The target is an IS110 family transposase from Cyanophyceae, possibly a single domain of it.

Target sequence: MARVLGLDIGKDFCVACLLENKPTELRQFYRETKFLEVKPSSKGISKLLELRPDVVVMEPTGTNYQRLWGDRLAEFGVEVWLVHNDRLPSYRASLDLPDKDDAADALALGCYYFDYKDSPKRFVAVRDRTVVRIL

Starting minibinder sequence: SRYRERFERYLARITDEASALAVIRELARELFENPAFREELVARFRGSPRYAEIARALLRLSRRYRGPEVSELRAVFAKIILQ

All structures and binding outcomes here are computed predictions, not measurements.

What happens when the binder takes Leu59Phe and Leu61Phe together? It becomes a far poorer predicted binder than the starting design. In the binder's fourth helix, Leu59 rests against target Phe76, while Leu61 has no steady partner on the target. With both enlarged, the model finds no reliable placement for the binder. A rigid ring at position 59 may crowd target Phe76, but either mutation could be responsible.

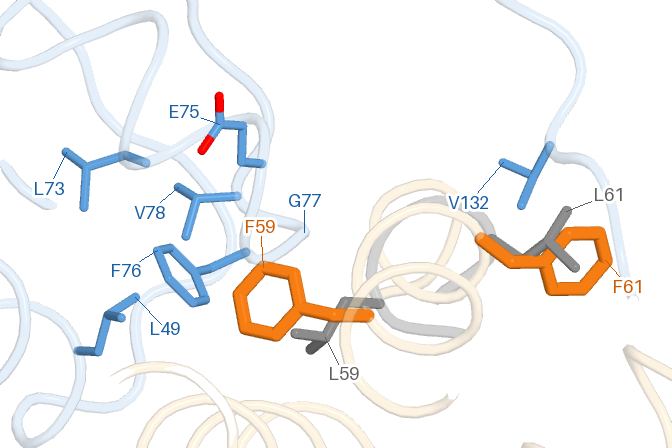
Leu59Phe and Leu61Phe are overlaid on the earlier pose near target Phe76 and Val132, with old side chains gray, new ones orange and target residues blue. Dashes in these pictures mark polar contacts in a single prediction; some don't hold up in repeat predictions, and the text doesn't count them.

How does the starting design respond to Leu59Gln alone? This version comes out far behind in the prediction. Glutamine is similar to leucine in size, but it offers a polar amide where a hydrocarbon met the ring of target Phe76, and the docking becomes uncertain. The likely lesson is that this contact needs a nonpolar side chain.

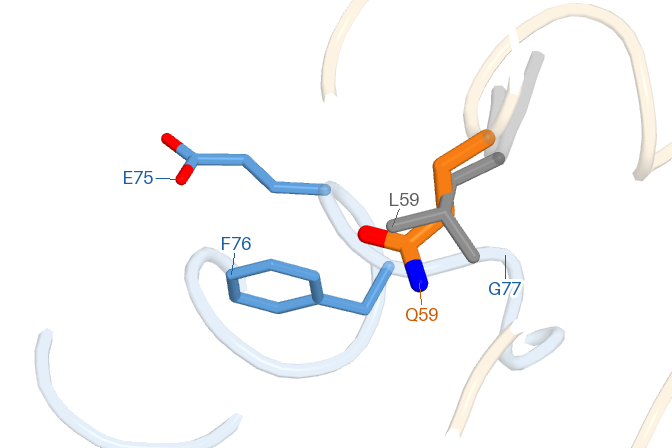
Leu59Gln is shown beside target Glu75, Phe76 and Gly77.

What does pairing Ile14Val with Leu82Glu do? By the model, the design is much less likely to bind. Binder Ile14 reaches from a loop to target Ile134, and Leu82, in the fifth helix, lies against target Ser46 and Phe76. No dependable complex emerges after the change. A charge beside the aromatic ring is plausibly costly, though shortening Ile14 may also contribute.

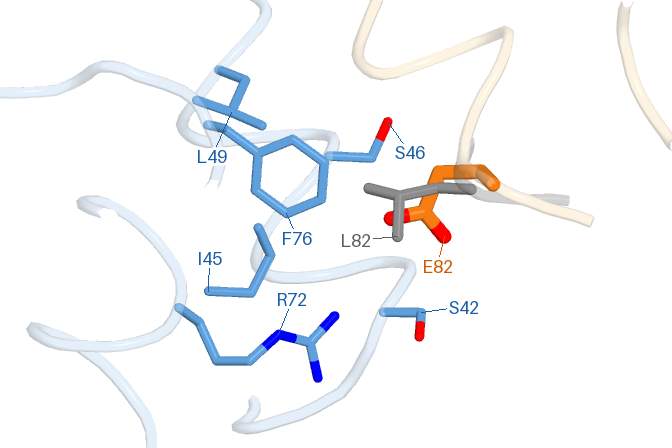
Leu82Glu is overlaid on the earlier pose among target Ser42, Ile45, Ser46 and Phe76.

How does Glu72Asn fare? It gives a poorer predicted binder than the start. Glu72, in the binder's fifth helix, forms a salt bridge with target Arg52. Asparagine can make hydrogen bonds but has no charge to offer the arginine, and the model no longer settles on a binding arrangement. This suggests that the negative charge helps to position the helix.

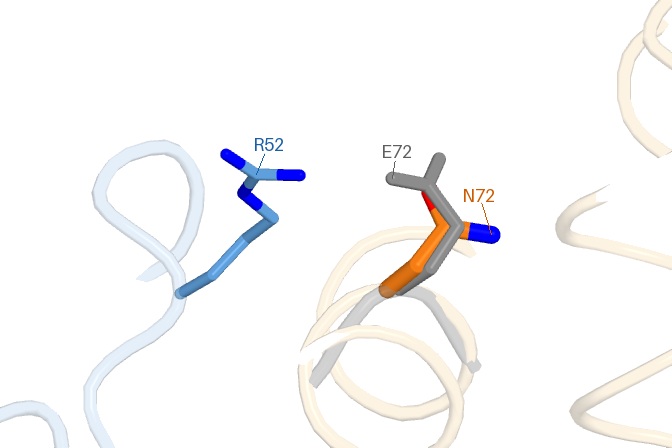
Glu72Asn appears with target Arg52.

What is the effect of Ala78Leu, farther along that helix? The design comes out behind in the prediction. The methyl group of binder Ala78 sits against target Phe76, and with leucine there the binder's placement is in doubt. Although both residues are nonpolar, the helix probably passes too close to the target to accommodate the larger one.

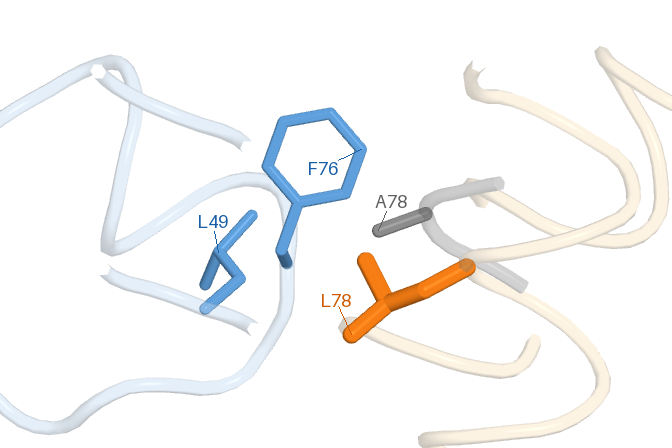
Ala78Leu is drawn with target Leu49 and Phe76.

Where do Ala55Leu and Gln83Asn leave the design? It comes out ahead of the start in the prediction and becomes the incumbent, the design on which further mutations are made. Neither position 55, in the binder's fourth helix, nor position 83, at its tail, holds a steady target contact before or after. Elsewhere, binder Arg63 gains contact with target Val78. A subtle adjustment of the helix is possible, but the contacts do not establish why the pair helps or which mutation matters.

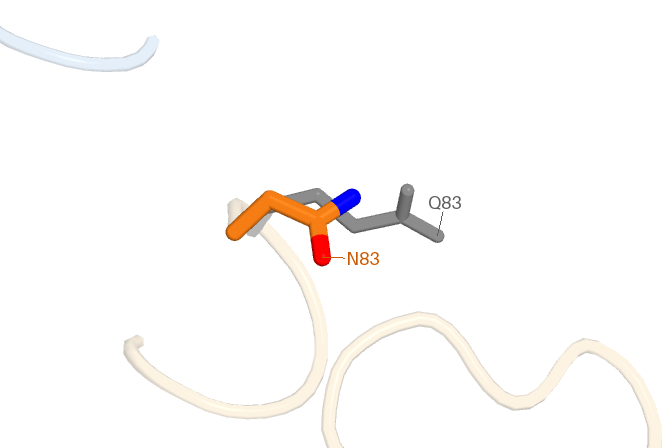
Gln83Asn is shown with no target residue near enough to draw.

What follows from adding Glu53Arg, Arg60Lys and Glu72Asp? The result is a better predicted binder, and all three mutations carry forward. Binder position 53 has no steady target contact in either form. Arg60, which paired with target Asp128 at the start, only grazes target Glu75 and Thr130 by now, as does its lysine replacement. Asp72 keeps the salt bridge to target Arg52, so a shorter acid appears sufficient.

The contacts leave the gain unexplained: binder Arg63 actually loses target Val78, and binder Ser71 loses its hydrogen bonds to target Asp54 and the Arg52 backbone.

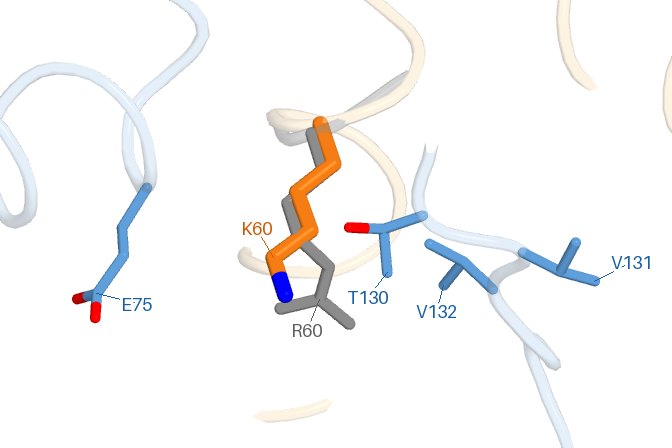
Arg60Lys is seen near target Glu75, Thr130 and Val132.

How does Lys79Ala compare with this incumbent? The model rates it less likely to bind. Lys79, in the binder's fifth helix, only brushes target Glu50, and alanine has no steady contact at all. Binder Ala78 also loses target Leu49 and binder Leu82 loses target Ile45, although Ser71 recovers its bond to target Asp54. A loose attraction between lysine and glutamate may help to seat this end of the helix.

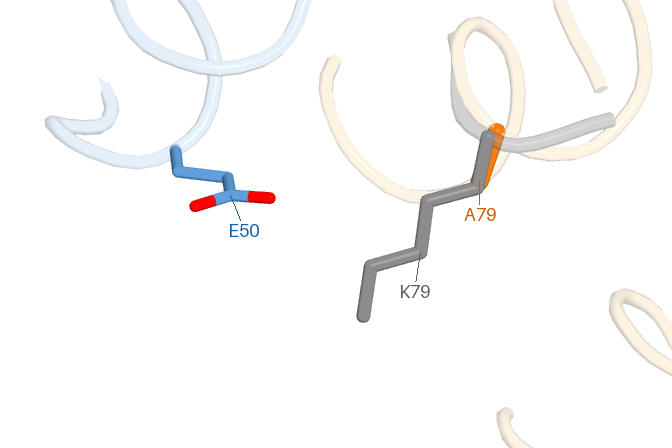
Lys79Ala is pictured with target Glu50.

What if the fourth helix takes Ala57Leu, Ser62Ile and Arg63Gln? That design falls far behind in the prediction. Binder Arg63 forms a salt bridge with target Asp128, lies against Gly77 and hydrogen-bonds to the backbone of target Ala74. Glutamine merely skims target Ala74, Gly77 and Arg127. The faint contacts of positions 57 and 62, with target Ile134 and Gly77 respectively, vanish.

The binder shifts, bringing its Arg64 and Tyr65 to target Val132, but losing the bond from Arg66 to target Tyr113 and the salt bridge from Arg74 to target Asp54. Removing the charge at position 63 is a plausible cause, though it is not tested alone.

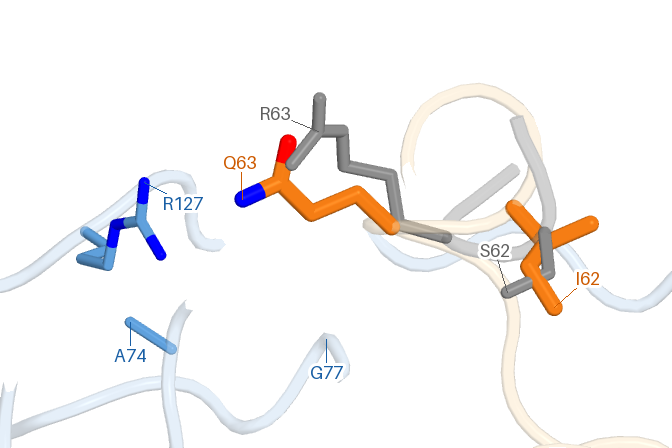
Arg63Gln and Ser62Ile appear near target Ala74, Gly77 and Arg127, with the old binder overlaid on the new pose.

How do Ser48Asp, Ala57Leu and Asp72Ala work together? They make a far poorer predicted binder, with no trustworthy docking. In the incumbent, loop residue Ser48 has no steady target contact, Ala57 just reaches target Ile134, and Asp72 pairs with target Arg52. Losing that acid fits the Glu72Asn result, but the other mutations may share the blame, including Ala57Leu, which the previous design also carries.

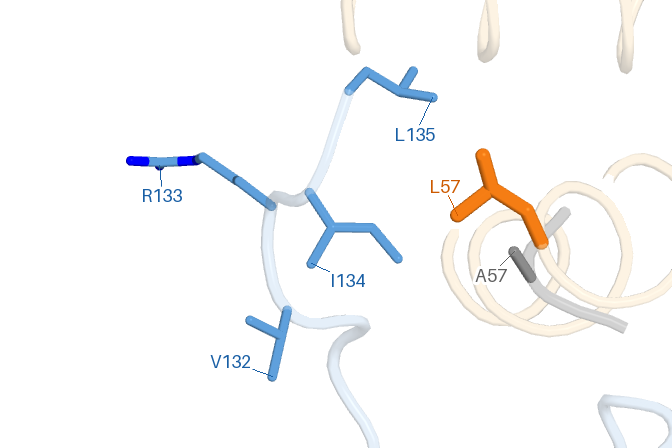
Ala57Leu is shown alongside target Val132, Arg133, Ile134 and Leu135.

What does the reversal Lys60Arg do by itself? It comes out about level in the prediction, and the incumbent keeps its lysine. Arginine settles against target Thr130, where lysine only grazes that residue and target Glu75. The two long, positive side chains seem interchangeable here, so Arg60Lys probably does not account for the earlier gain.

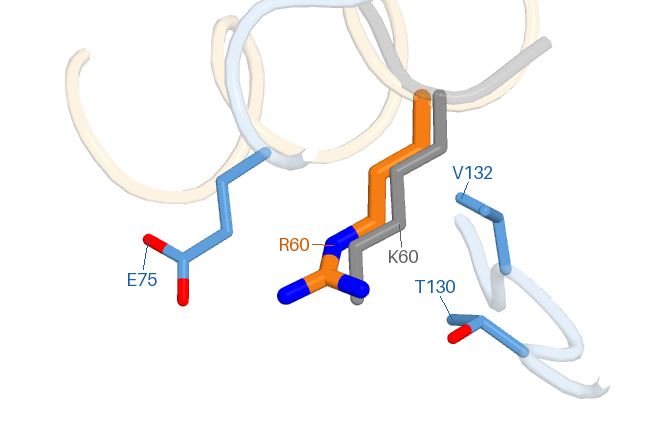
Lys60Arg is drawn beside target Glu75, Thr130 and Val132.

And Lys60Thr combined with Ile54Phe? This design is less likely to bind, by the model. Phe54 reaches target Leu135, where isoleucine had no steady partner, and Thr60 trades lysine's light contacts for firmer ones with target Thr130 and Val132. Binder Ser71 and Arg74 also gain hydrogen bonds. These additions do not explain the decline. The lost charge, or threonine's weak preference for helices, might outweigh them.

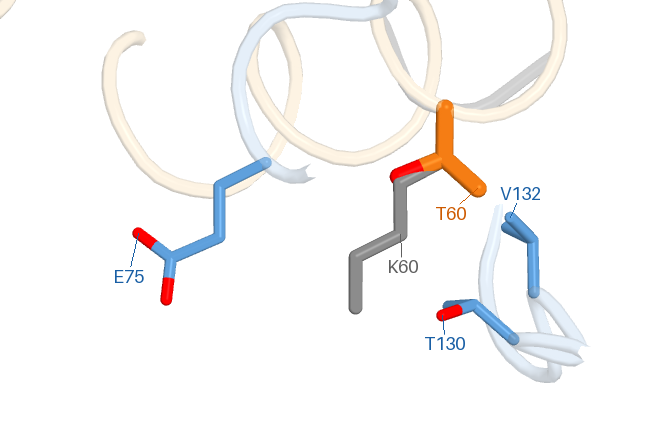
Lys60Thr appears among target Glu75, Thr130 and Val132.

What comes of Arg56Phe? It yields a poorer predicted binder than the incumbent. Arg56, in the binder's fourth helix, makes a salt bridge with target Glu75. Phenylalanine instead leans against target Glu75 and Phe76. The added nonpolar contact apparently does not compensate for leaving the glutamate without its positive partner.

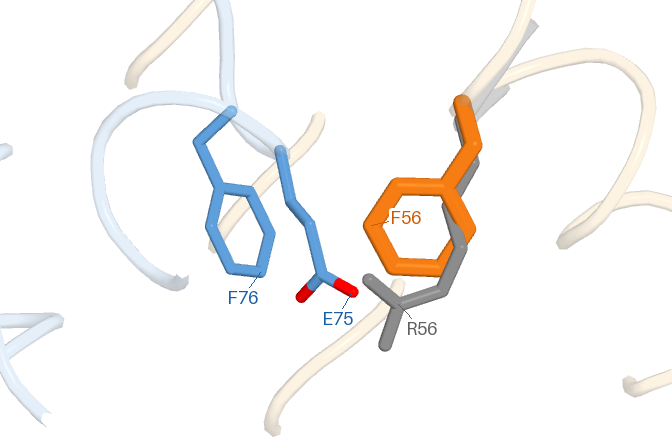
Arg56Phe is shown with target Glu75 and Phe76.

How does a design with Ala57Glu, Asp72Gln and Lys79Arg perform? It lands far behind in the prediction, and the model cannot place it with any certainty. Glu57 introduces a charge where alanine lightly met nonpolar target Ile134, Gln72 removes the charge facing target Arg52, and Arg79 preserves the one near target Glu50. Neutralizing position 72 again accompanies a loss, although its share cannot be separated here.

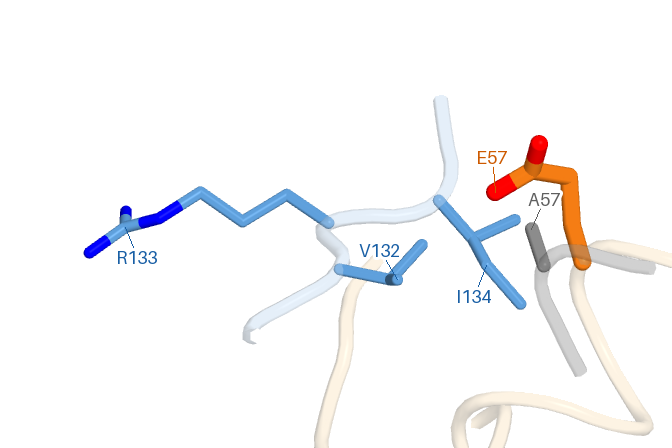
Ala57Glu is seen near target Val132, Arg133 and Ile134.

What does Ala75Val change? It produces a far better predicted binder, which becomes the incumbent. In the binder's fifth helix, Ala75 touches target Arg52, whereas valine fits against both Arg52 and Glu50. Its extra methyl groups probably fill space along the hydrocarbon parts of these charged residues. The gain comes even though binder Arg66 loses contact with target Ala2, and binder Ala78 with target Leu49.

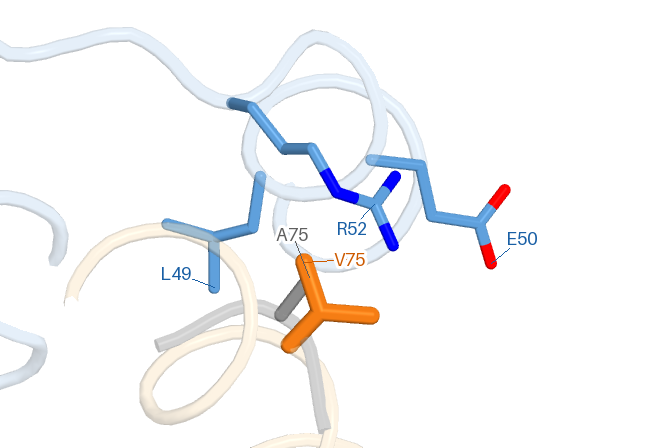
Ala75Val is pictured with target Leu49, Glu50 and Arg52.

What happens on adding Ile14Tyr, Arg66Lys and Ser71Gln? The model finds this design much less likely to bind. Arg66, in a binder loop, lies against target Asp54, forms a salt bridge with target Glu79 and hydrogen-bonds to target Tyr113. Lysine keeps none of this. Tyr14 loses the contact with target Ile134, while Gln71 preserves serine's contacts with target Arg52 and Asp54.

The binder shifts, gaining a salt bridge from Lys79 to target Glu50 but losing those from Arg63 to target Asp128 and from Arg74 to target Asp54. Position 66 may need arginine's broad, hydrogen-bonding head as well as its charge, though the other mutations could also drive the shift.

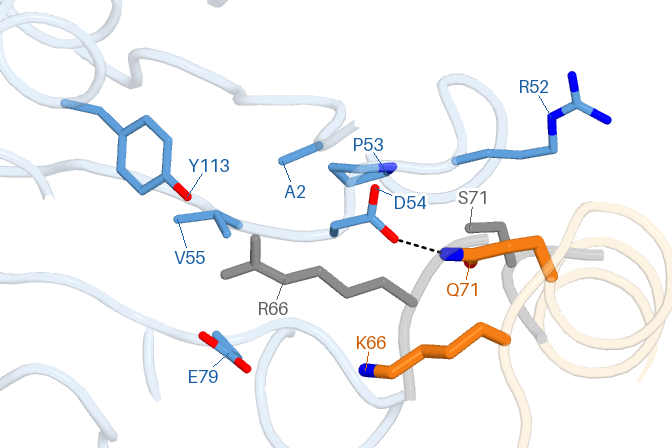
Arg66Lys and Ser71Gln are shown with target Arg52, Asp54, Glu79 and Tyr113.

How does Leu59Gln fare in the design that carries Val75? It comes out far behind in the prediction, as it does in the starting design. Binder Leu59 still rests on target Phe76, and glutamine again leaves the complex poorly defined. The intervening mutations seem not to relieve the need for this nonpolar contact.

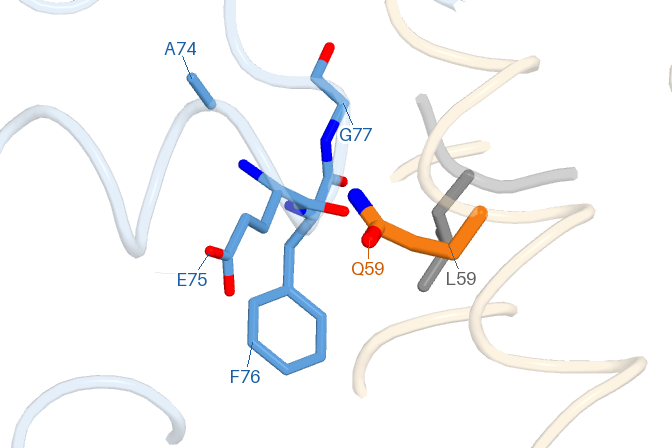
Leu59Gln is overlaid on the earlier pose beside target Ala74, Glu75, Phe76 and Gly77.

What about Ala57Met, Leu59Tyr and Lys60Gln together? The design is a far poorer predicted binder, without a reliable bound arrangement. Binder Ala57 only brushes target Ile134, and Lys60 only brushes target Glu75 and Thr130, so suspicion falls on replacing the leucine against target Phe76. Tyrosine may be too bulky there, as phenylalanine may be, but neither ring is tried alone.

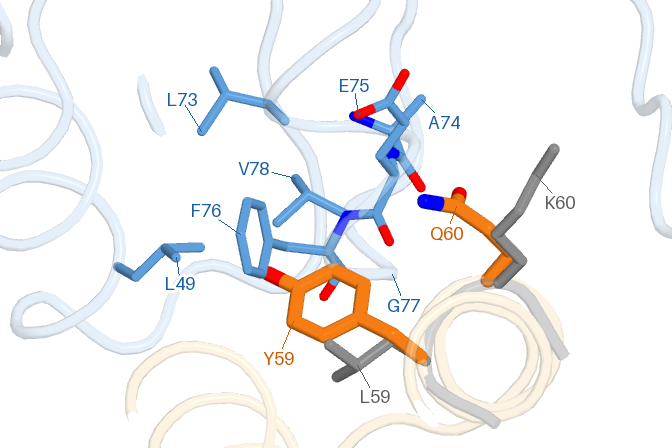
Lys60Gln and Leu59Tyr are overlaid on the earlier pose near target Glu75, Phe76 and Gly77.

The best design overall carries Glu53Arg, Ala55Leu, Arg60Lys, Glu72Asp, Ala75Val and Gln83Asn. It is a far better predicted binder than the start, and its interface is modelled with confidence.

Final sequence: SRYRERFERYLARITDEASALAVIRELARELFENPAFREELVARFRGSPRYARILRALLKLSRRYRGPEVSDLRVVFAKIILN

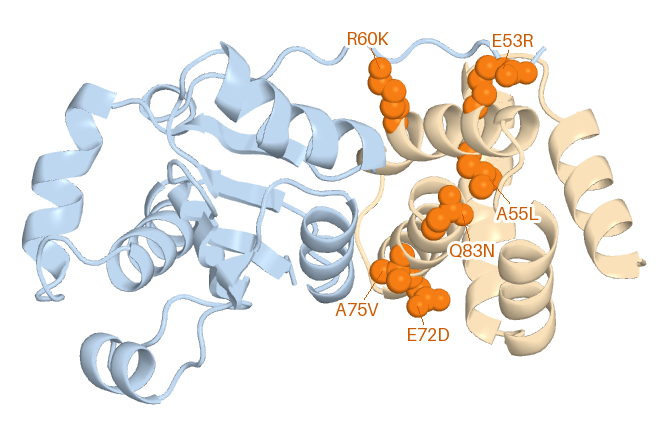
The whole final complex shows the target in pale blue and the binder in pale orange, with side chains that differ from the start as orange spheres.

Against this target, the predictions favor a closely fitted nonpolar patch around target Phe76, supplied by binder Leu59, Ala78, Ile81 and Leu82. Leucine at 59 and a small side chain at 78 have the most direct support. Valine at binder position 75, against target Glu50 and Arg52, gives the only gain traced to a single mutation.

Around that patch, the predictions favor complementary charges: an acid at binder position 72 for target Arg52, Arg56 for target Glu75, and Lys79 near target Glu50. Binder Arg63, Arg66 and Arg74 pair with target Asp128, Glu79 and Asp54 respectively and look worth keeping, though none is tested alone. Position 60 accepts lysine or arginine.

The changes to avoid, by the model, are a polar residue at binder position 59, added bulk at 78, and loss of charge at 56, 72 or 79. Aromatic rings at 59, larger residues at 57 and an acid at 82 also look unfavorable, with less certainty because each appears only alongside other mutations.